# Substitutions in an antibody Fv against a Bacillota response regulator

A helical lysine stood out in the modelled site, its side chain held between a leucine and a glutamate of the antibody's light chain. It belonged to the target, a response regulator transcription factor from Bacillota. All structures and binding outcomes here were computational estimates, and none was measured.

Target sequence: MINILIVEDEKNISELIKINLTDSGYHCICAYDGGAAAEMIDSGSFDLILLDIMLPVINGYELLEYIRPRDIPVICITARAGVEDRVKGLKLGADDYLVKPFEIVELLARVESVLRRNKKSDRFHEIADPRIN

Starting Fv: VH: QVQLQESGAEVMKPGASVKISCKATGYTFTNYPMEWMKQRPGGGLEYIGEIQSLVGVTYYNEKFKGKATFTADTSSNTAYMQLSSLTSEDSAVYYCAREDQGLDYWGQGTTLTVSS VL: DIELTQSPATLSVTPGDSVSLSCRASQSIQPLLHWYQQKSHEPPRLLIKYASTLESGIPSRFSGSGSGTDFTLSINSVETEDFGMYFCGQSSSLSETFGGGTKLEIK

Structure prediction before any mutation:
């Protein structure tokens, strides 16, 4: 079972991401702020983190630095499209970067791609369906 | 099969505290939030808040901050709600429910009566 | 808080009639609205999730529609076991809310 942590303070966005990933066979846990996310990262076992850089209160880049030594793949999702922000996220160890608004099919493709590169998409039964363990 | 079993009905005096339990079976307890709701006689449902039992992260509806406190025991797959400083306004049926794309499984309800 | 307004408050029908129940949100909640049925002395039961997706085990005479702020639950050919209370609930915000309910009763 692939476990994905979704860090997004806008619950409606978090829920829409969760719906689509769950439909693709992933298990999702949502954190609505950086503090909750840090606690979940410390206590849980995640194969991928989807991180909104524009979190209130806690700087999303600080959370990315917190994640870095744990060797968990991260896709940053944010409304900030600037090259400077994307470069900063990638330098801090993000595995991919996705700008809002985004198409759900693009998100799913990037999740699959990042998991494959980090050997998180276990292939017990060919490449038919990574949602089934 | 998924089942949520709440503790039995309670009769309490004003000013007391009560702790309602919700034992979960049939699924991985820490994978889903547990939500709590209040329903007064003839009334609609009120959302009290939730606990994400993986690490005990909680969110409370502002109306219930200071009134309700959530805990969870992952070794027994049991969620708890404590209500403090009880008044007659707390007399209601209290539900736990699992959140999984809506509230897909509900406890049977715990009736709380607060009377002097 | 996002207010959900259900109408009508009471709907009196004869078994076999088809009915529609309304839920209006005070702001857009996209499809993050759910419908619940509550029979006397029972907990609520999830009928429809995300405005229009029928929950497993719920009869196909139930359907949901709408998005944004206006949502409808439809019951095609009401059966005697359908009488009871119906609530909408939203999960678009951390402060979840429910509508006041529509009572479906026998005429």
């Amino acid at each position: 079972m692939i476990n994905i942590l979704i860090v997004e303070d806008e619950k409606n966005i978090s829920e829409l991401i969760k719906i689509n990933l769950t439909d693709s066979g992933y298990h999702c846990i949502c954190a609505y702020d950086g503090g909750a996310a840090a606690e979940m990262i410390d206590s849980g076992s995640f194969d991928l983190i989807l991180l909104d850089i524009m979190l209130p209160v806690i700087n999303g880049y600080e959370l990315l630095e917190y994640i870095r030594p744990r060797d968990i793949p991260v896709i940053c999702i944010t409304a900030r499209a600037g090259v400077e922000d994307r470069v900063k996220g990638l330098k801090l160890g993000a595995d991919d970067y996705l700008v809002k608004p985004f198409e759900i099919v693009e998100l799913l493709a990037r999740v699959e791609s990042v998991l494959r590169r980090n050997k998180k998409s276990d292939r017990f039964h060919e490449i038919a369906d990574p949602r089934i363990n | 099969q998924v089942q949520l079993q709440e503790s039995g009905a309670e009769v309490m005096k004003p000013g007391a505290s009560v702790k309602i339990s919700c034992k979960a079976t049939g699924y991985t307890f820490t994978n889903y939030p547990m939500e709590w709701m209040k329903q007064r006689p003839g009334g609609g449902l009120e959302y009290i808040g939730e606990i994400q039992s993986l690490v005990g992260v909680t969110y409370y509806n502002e109306k219930f901050k200071g009134k309700a406190t959530f805990t969870a025991d992952t070794s027994s797959n049991t969620a708890y709600m404590q209500l403090s400083s009880l008044t007659s306004e707390d007399s209601a049926v209290y539900y736990c429910a699992r959140e999984d794309q809506g509230l897909d499984y509900w406890g049977q309800g715990t009736t709380l009566t607060v009377s002097s | 808080d996002i207010e959900l307004t259900q109408s009508p408050a009471t709907l009196s029908v004869t078994p076999g009639d088809s009915v529609s129940l309304s839920c209006r949100a005070s702001q857009s909640i996209q499809p993050l609205l759910h419908w619940y049925q509550q029979k006397s002395h029972e907990p609520p039961r999830l009928l429809i999730k995300y405005a229009s997706t029928l929950e497993s085990g719920i009869p196909s005479r139930f359907s949901g529609s709408g998005s944004g702020t206006d949502f409808t639950l439809s019951i095609n050919s009401v059966e005697t076991e359908d009488f009871g209370m119906y609530f909408c609930g939203q999960s678009s915000s951390l402060s979840e809310t429910f509508g006041g309910g529509t009572k479906l009763e026998i005429k």

Residues were numbered sequentially along each chain, without an antibody numbering scheme. The light chain faced the target helix bearing that lysine, K11, along with N12, E15 and I19. The heavy chain met target K18, strand residues H27 and C30, and a second helix at A36, E39 and M40. Each mutant was made from, and compared with, the best design so far, the incumbent.

## Light-chain S91->V

Light-chain S91, in CDR-L3, only grazed target K11 and E15. Valine gave a predicted gain and was carried forward. It touched those residues just as lightly, but light-chain L32 now reached target L16, and light-chain Y50 hydrogen-bonded to target E15. The branched side chain may have helped by positioning its neighbours.

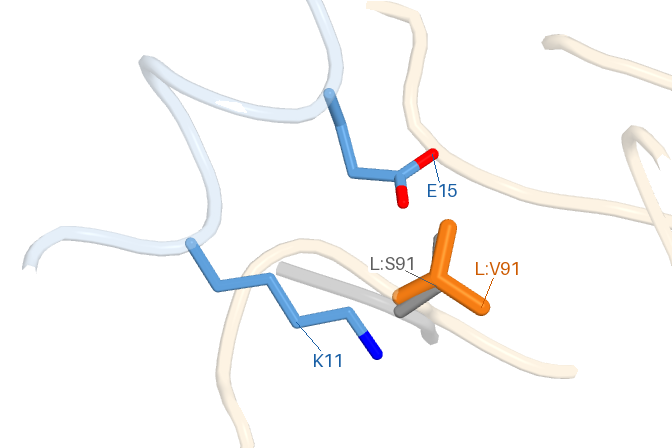
Light-chain S91->V near target K11 and E15, with the old side chain gray, the new one orange and target residues blue. The close-ups each come from a single predicted structure, whose polar contacts are dashed; only those that persist from model to model count as bonds in the text.

## Heavy-chain V55->K

Heavy-chain V55, in CDR-H2, rested against target E39 and M40. The lysine mutant was inferior by the score. It retained contact with E39 but lost M40, suggesting that nonpolar contact mattered more here than an opposite charge near the glutamate.

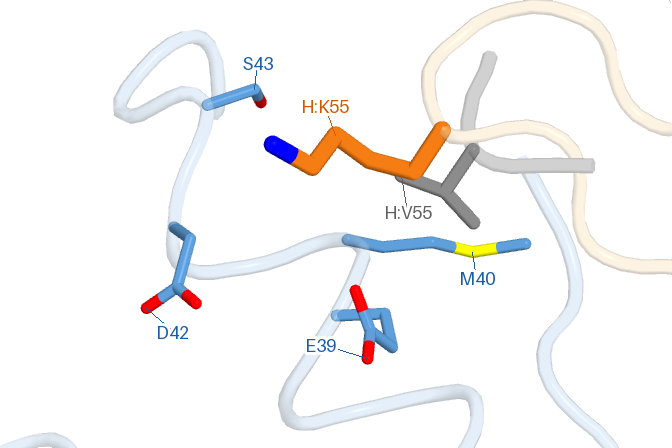
Heavy-chain V55->K beside target E39, M40, D42 and S43.

## Light-chain L94->D

In CDR-L3, light-chain L94 lay against target K11 and Y32. Aspartate brought a large predicted loss. The complex could not be modelled reliably, so its contacts were unknown. A short carboxylate probably made a poor cover for the tyrosine ring and the lysine's hydrocarbon stem.

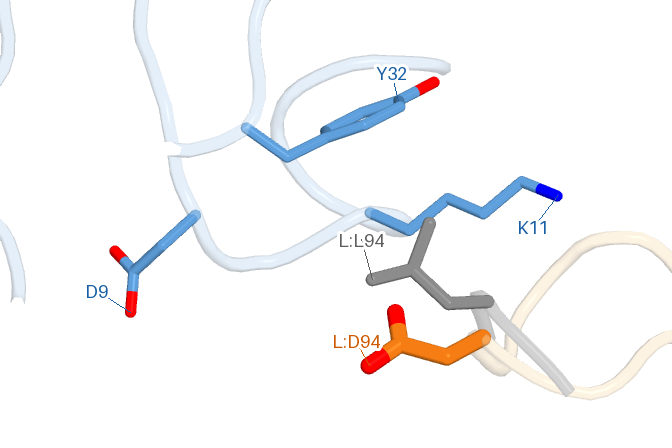
Light-chain L94->D with target D9, K11 and Y32.

## Light-chain Y50->R + S92->D

Light-chain Y50, in CDR-L2, hydrogen-bonded to target E15 and leaned on I19, while light-chain S92 shared a backbone-to-backbone hydrogen bond with target N12. The pair was predicted to be severely damaging. No dependable binding geometry emerged. Losing the ring or adding either charge could have been responsible.

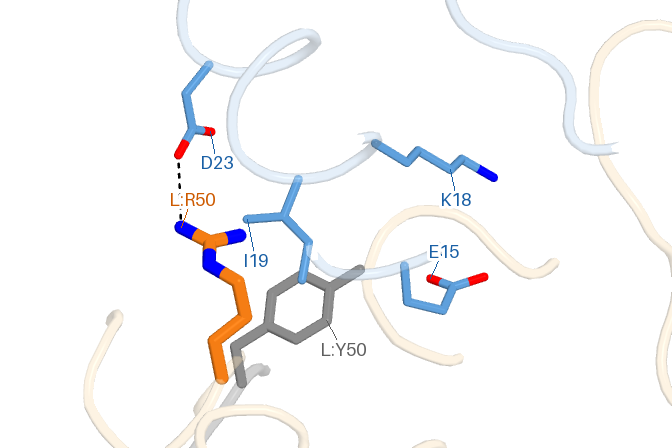
Light-chain Y50->R among target E15, K18, I19 and D23.

## Heavy-chain N31->T

In the incumbent, heavy-chain N31 of CDR-H1 merely brushed target H27 and I29. Threonine was predicted to be tolerated, without displacing the incumbent. It settled against H27, but heavy-chain Y32 lost its packing there and heavy-chain L54 left target S43. These changes may have cancelled out.

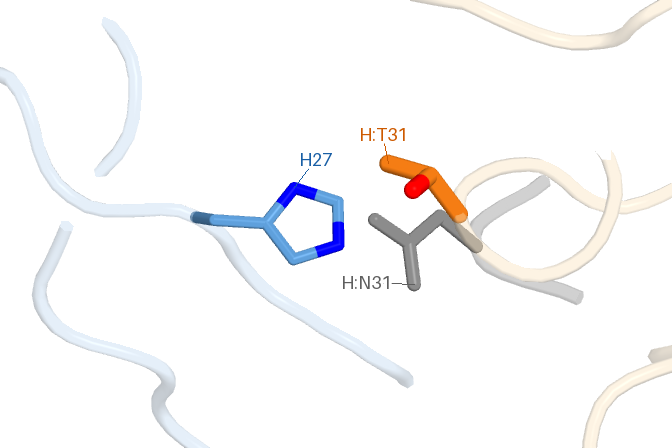
Heavy-chain N31->T next to target H27.

## Heavy-chain N31->D

The same asparagine, at the fringe of target H27 and I29, became aspartate. The score was essentially unchanged, and the incumbent stayed. Aspartate lay against H27 and hydrogen-bonded to it through the binder's backbone, a bond that needed no particular side-chain group.

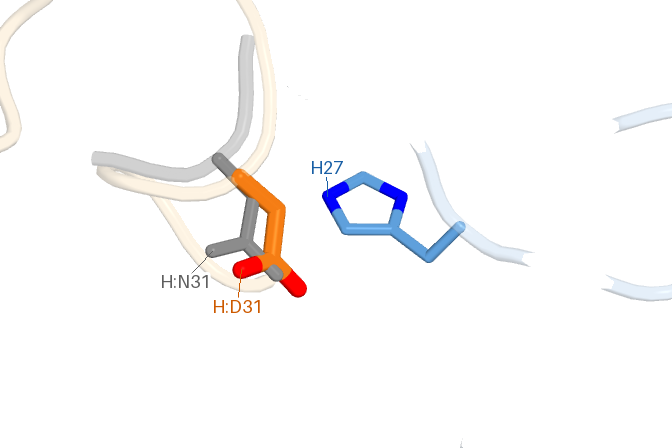
Heavy-chain N31->D next to target H27.

## Light-chain L32->N

Light-chain L32, in CDR-L1, covered target N12, E15 and L16. Asparagine was far inferior by the score, and the Fv could not be placed with confidence. A polar amide presumably could not replace leucine's nonpolar packing along the helix.

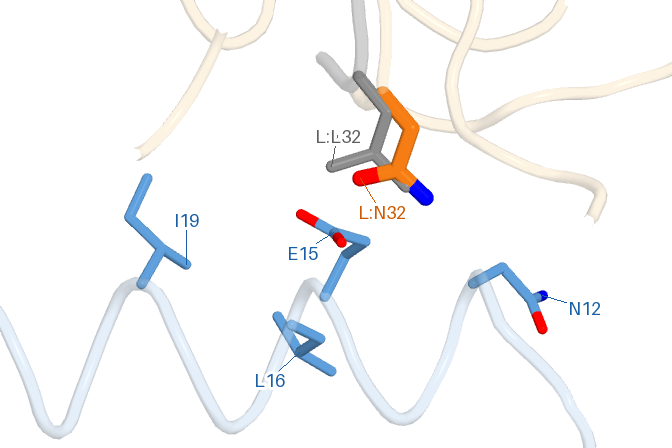
Light-chain L32->N facing target N12, E15, L16 and I19.

## Heavy-chain Q52->M + light-chain S93->D

Heavy-chain Q52, in CDR-H2, hydrogen-bonded to the backbone of target C30 and contacted M40; light-chain S93 hardly reached target K11. Together the substitutions produced a predicted loss. Methionine kept the M40 contact but lacked the hydrogen bond, and aspartate remained peripheral. The missing bond was a plausible cause, though neither substitution was tested alone.

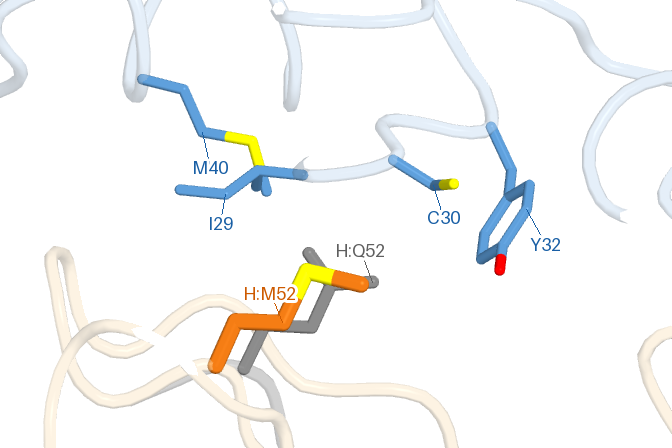
Heavy-chain Q52->M with target I29, C30, Y32 and M40.

## Heavy-chain V55->R + Q101->E

Heavy-chain V55 contacted target E39 and M40, and heavy-chain Q101, in CDR-H3, sat against target T22. A large predicted loss followed. Arginine reached target S43 and formed a salt bridge with E39 and a hydrogen bond to its backbone, but left M40. Heavy-chain L54 lost S43, and the new glutamate lay near target D23. Repulsion between those acids, lost packing or both may have outweighed the new bonds.

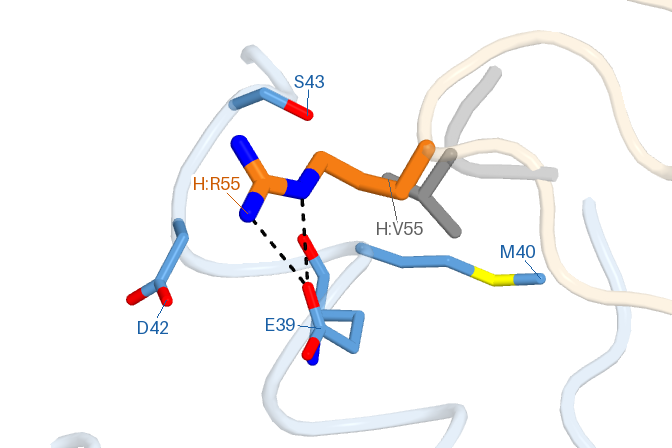
Heavy-chain V55->R beside target E39, M40, D42 and S43.

## Heavy-chain N31->G + Y32->L

Heavy-chain N31 skimmed target H27 and I29, while heavy-chain Y32 pressed on H27. This mutant was superior by the score and became the incumbent. Glycine's backbone hydrogen-bonded to H27, and leucine only grazed H27 and target R131. Near the target's C-terminus, heavy-chain Y27 now packed against R131, and heavy-chain T28 gained packing and a backbone-to-backbone hydrogen bond with P130. Heavy-chain L54 lost target S43. The smaller pair may have let CDR-H1 settle differently, with neither substitution's share established.

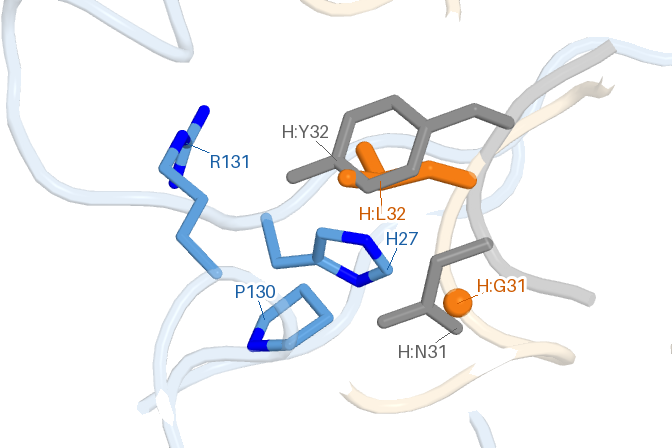
Heavy-chain N31->G + Y32->L with target H27, P130 and R131.

## Heavy-chain Y27->F + light-chain Y50->I

Heavy-chain Y27 lay on target R131, and light-chain Y50 engaged target E15 and I19. Replacing both was predicted to be highly damaging. Isoleucine kept I19 but could not hydrogen-bond to E15. Phenylalanine had no consistent contact, heavy-chain T28 lost target P130, and heavy-chain G31 lost its bond to target H27. Either tyrosine's hydroxyl might have mattered.

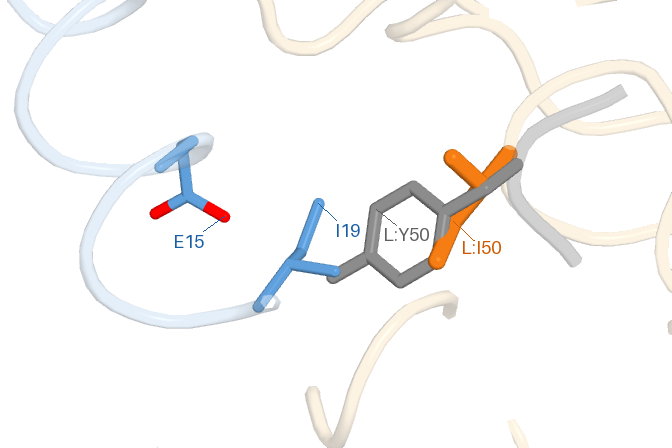
Light-chain Y50->I beside target E15 and I19.

## Heavy-chain L32->R + light-chain E96->R

Heavy-chain L32 lightly touched target H27 and R131, while light-chain E96, in CDR-L3, formed a salt bridge with target K11. By the score, the double mutant was much inferior. The heavy-chain arginine only brushed H27, and the light-chain arginine found no stable partner. Heavy-chain contacts with target P130 and R131 disappeared, although light-chain Y50 gained packing on target E15. Charge reversal beside K11 was a likely contributor, but was not isolated.

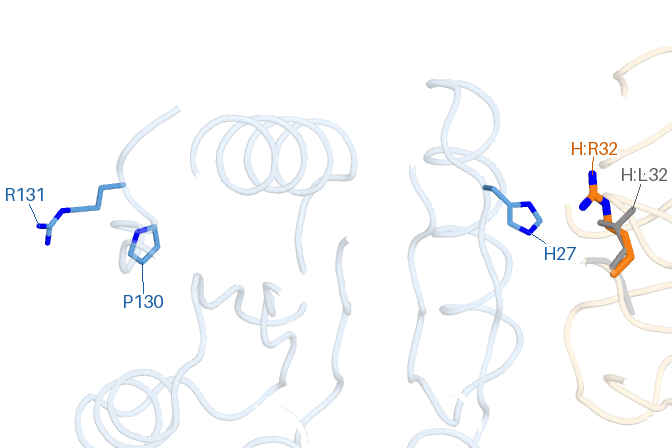
Heavy-chain L32->R with target H27, P130 and R131.

## Heavy-chain V55->I

Heavy-chain V55 now contacted target E39, M40 and S43. Isoleucine led to a predicted loss. It touched the same residues, so the contacts did not explain the result.

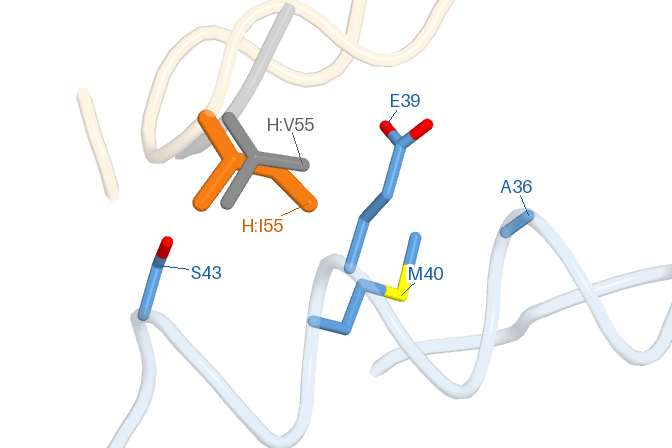
Heavy-chain V55->I among target A36, E39, M40 and S43.

## Heavy-chain Y27->N

Heavy-chain Y27, resting on target R131, was this time replaced alone. The predicted loss was large. Asparagine made no lasting contact, and the CDR-H1 links to target P130 and the hydrogen bond to target H27 vanished, while heavy-chain F29 gained target I29. The same losses had accompanied phenylalanine, suggesting that tyrosine helped organize the loop.

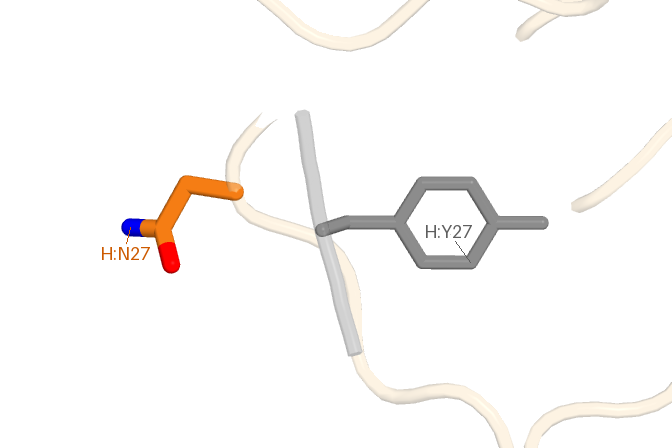
Heavy-chain Y27->N, with the old binder laid onto the new pose and no target residue close enough to draw.

## Light-chain L94->R

Light-chain L94 still lay against target K11 and Y32. Arginine was predicted to be advantageous and joined the incumbent. It preserved both contacts, while heavy-chain L54 gained target M40 and heavy-chain V55 lost target S43. Arginine's long hydrocarbon stem probably supplied leucine-like packing that aspartate could not, although this alone did not explain the gain.

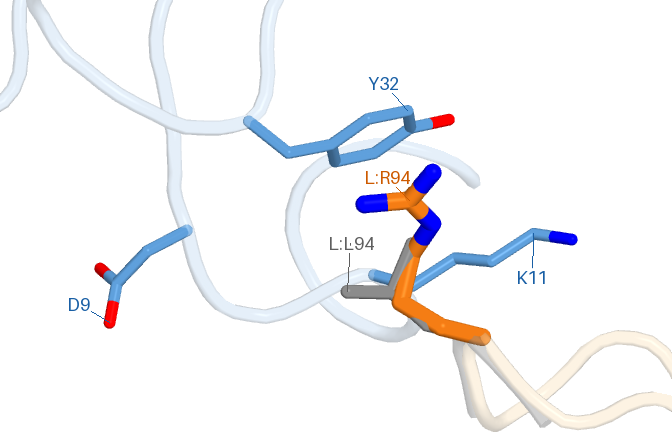
Light-chain L94->R with target D9, K11 and Y32.

## Light-chain L32->F

In this incumbent, light-chain L32 contacted target N12 and E15. Phenylalanine proved far inferior by the score. Its partners were unchanged, leaving no clear cause. Taken with the asparagine mutant, the result hinted that leucine's shape mattered as well as its nonpolar character.

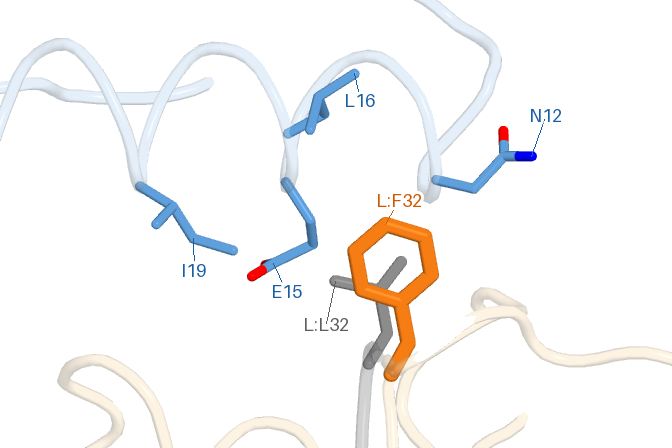
Light-chain L32->F facing target N12, E15, L16 and I19.

## Heavy-chain Q52->R

Heavy-chain Q52 bonded to the backbone of target C30 and rested on M40. Arginine was predicted to be strongly damaging. It kept both interactions and added a hydrogen bond to target Y32, while light-chain P31 gained target L16. However, heavy-chain L54 lost target M40 and G44. The longer, charged side chain may have disturbed the neighbouring packing.

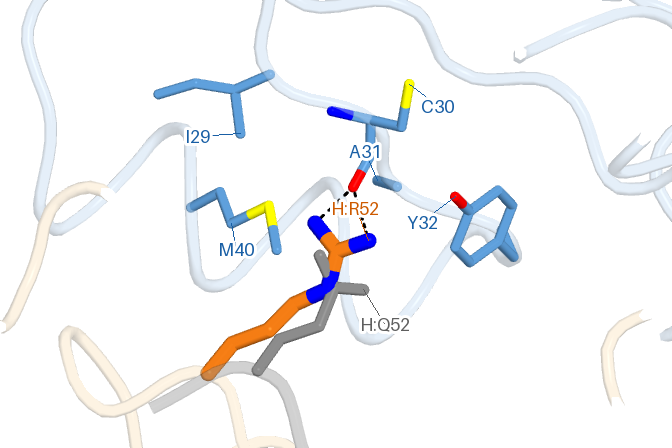
Heavy-chain Q52->R with target I29, C30, A31, Y32 and M40.

## The resulting design

The overall best design carried heavy-chain N31->G + Y32->L and light-chain S91->V + L94->R. It was far superior to the start by the score, and its interface was predicted with confidence.

Final Fv: VH: QVQLQESGAEVMKPGASVKISCKATGYTFTGLPMEWMKQRPGGGLEYIGEIQSLVGVTYYNEKFKGKATFTADTSSNTAYMQLSSLTSEDSAVYYCAREDQGLDYWGQGTTLTVSS VL: DIELTQSPATLSVTPGDSVSLSCRASQSIQPLLHWYQQKSHEPPRLLIKYASTLESGIPSRFSGSGSGTDFTLSINSVETEDFGMYFCGQVSSRSETFGGGTKLEIK

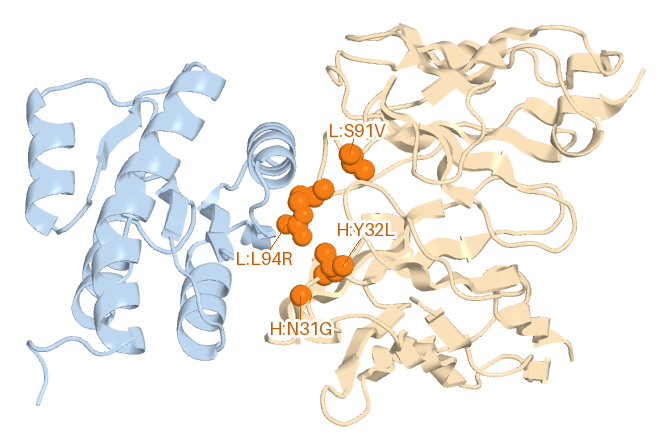
The whole final complex, with the target pale blue, the binder pale orange and side chains that differ from the start as orange spheres.

## What the predictions favored

Along the target's K11 helix, the predictions favored leucine at light-chain 32, valine at 91 and arginine at 94, where a side chain able to cover target K11 and Y32 seemed important. The best design also kept light-chain Y50 bonded to target E15, light-chain S92 to target N12 and light-chain E96 to target K11, though these were changed only in double mutants.

Around target C30 and M40, the preference was for a neutral hydrogen-bonding glutamine at heavy-chain 52 and a compact valine at 55, with heavy-chain L54 packed alongside. In CDR-H1 it was for Y27 with the G31 and L32 pair, although the contacts with target P130 and R131 were not evident in the final interface. Heavy-chain 31 accepted several small residues. The salt bridge from heavy-chain E99 to target K18 went untested.

The predictions disfavored aspartate at light-chain 94, asparagine or phenylalanine at light-chain 32, asparagine at heavy-chain 27, arginine at heavy-chain 52 and larger residues at heavy-chain 55. Added salt bridges or hydrogen bonds did not ensure a predicted gain, particularly when packing on target M40 was lost.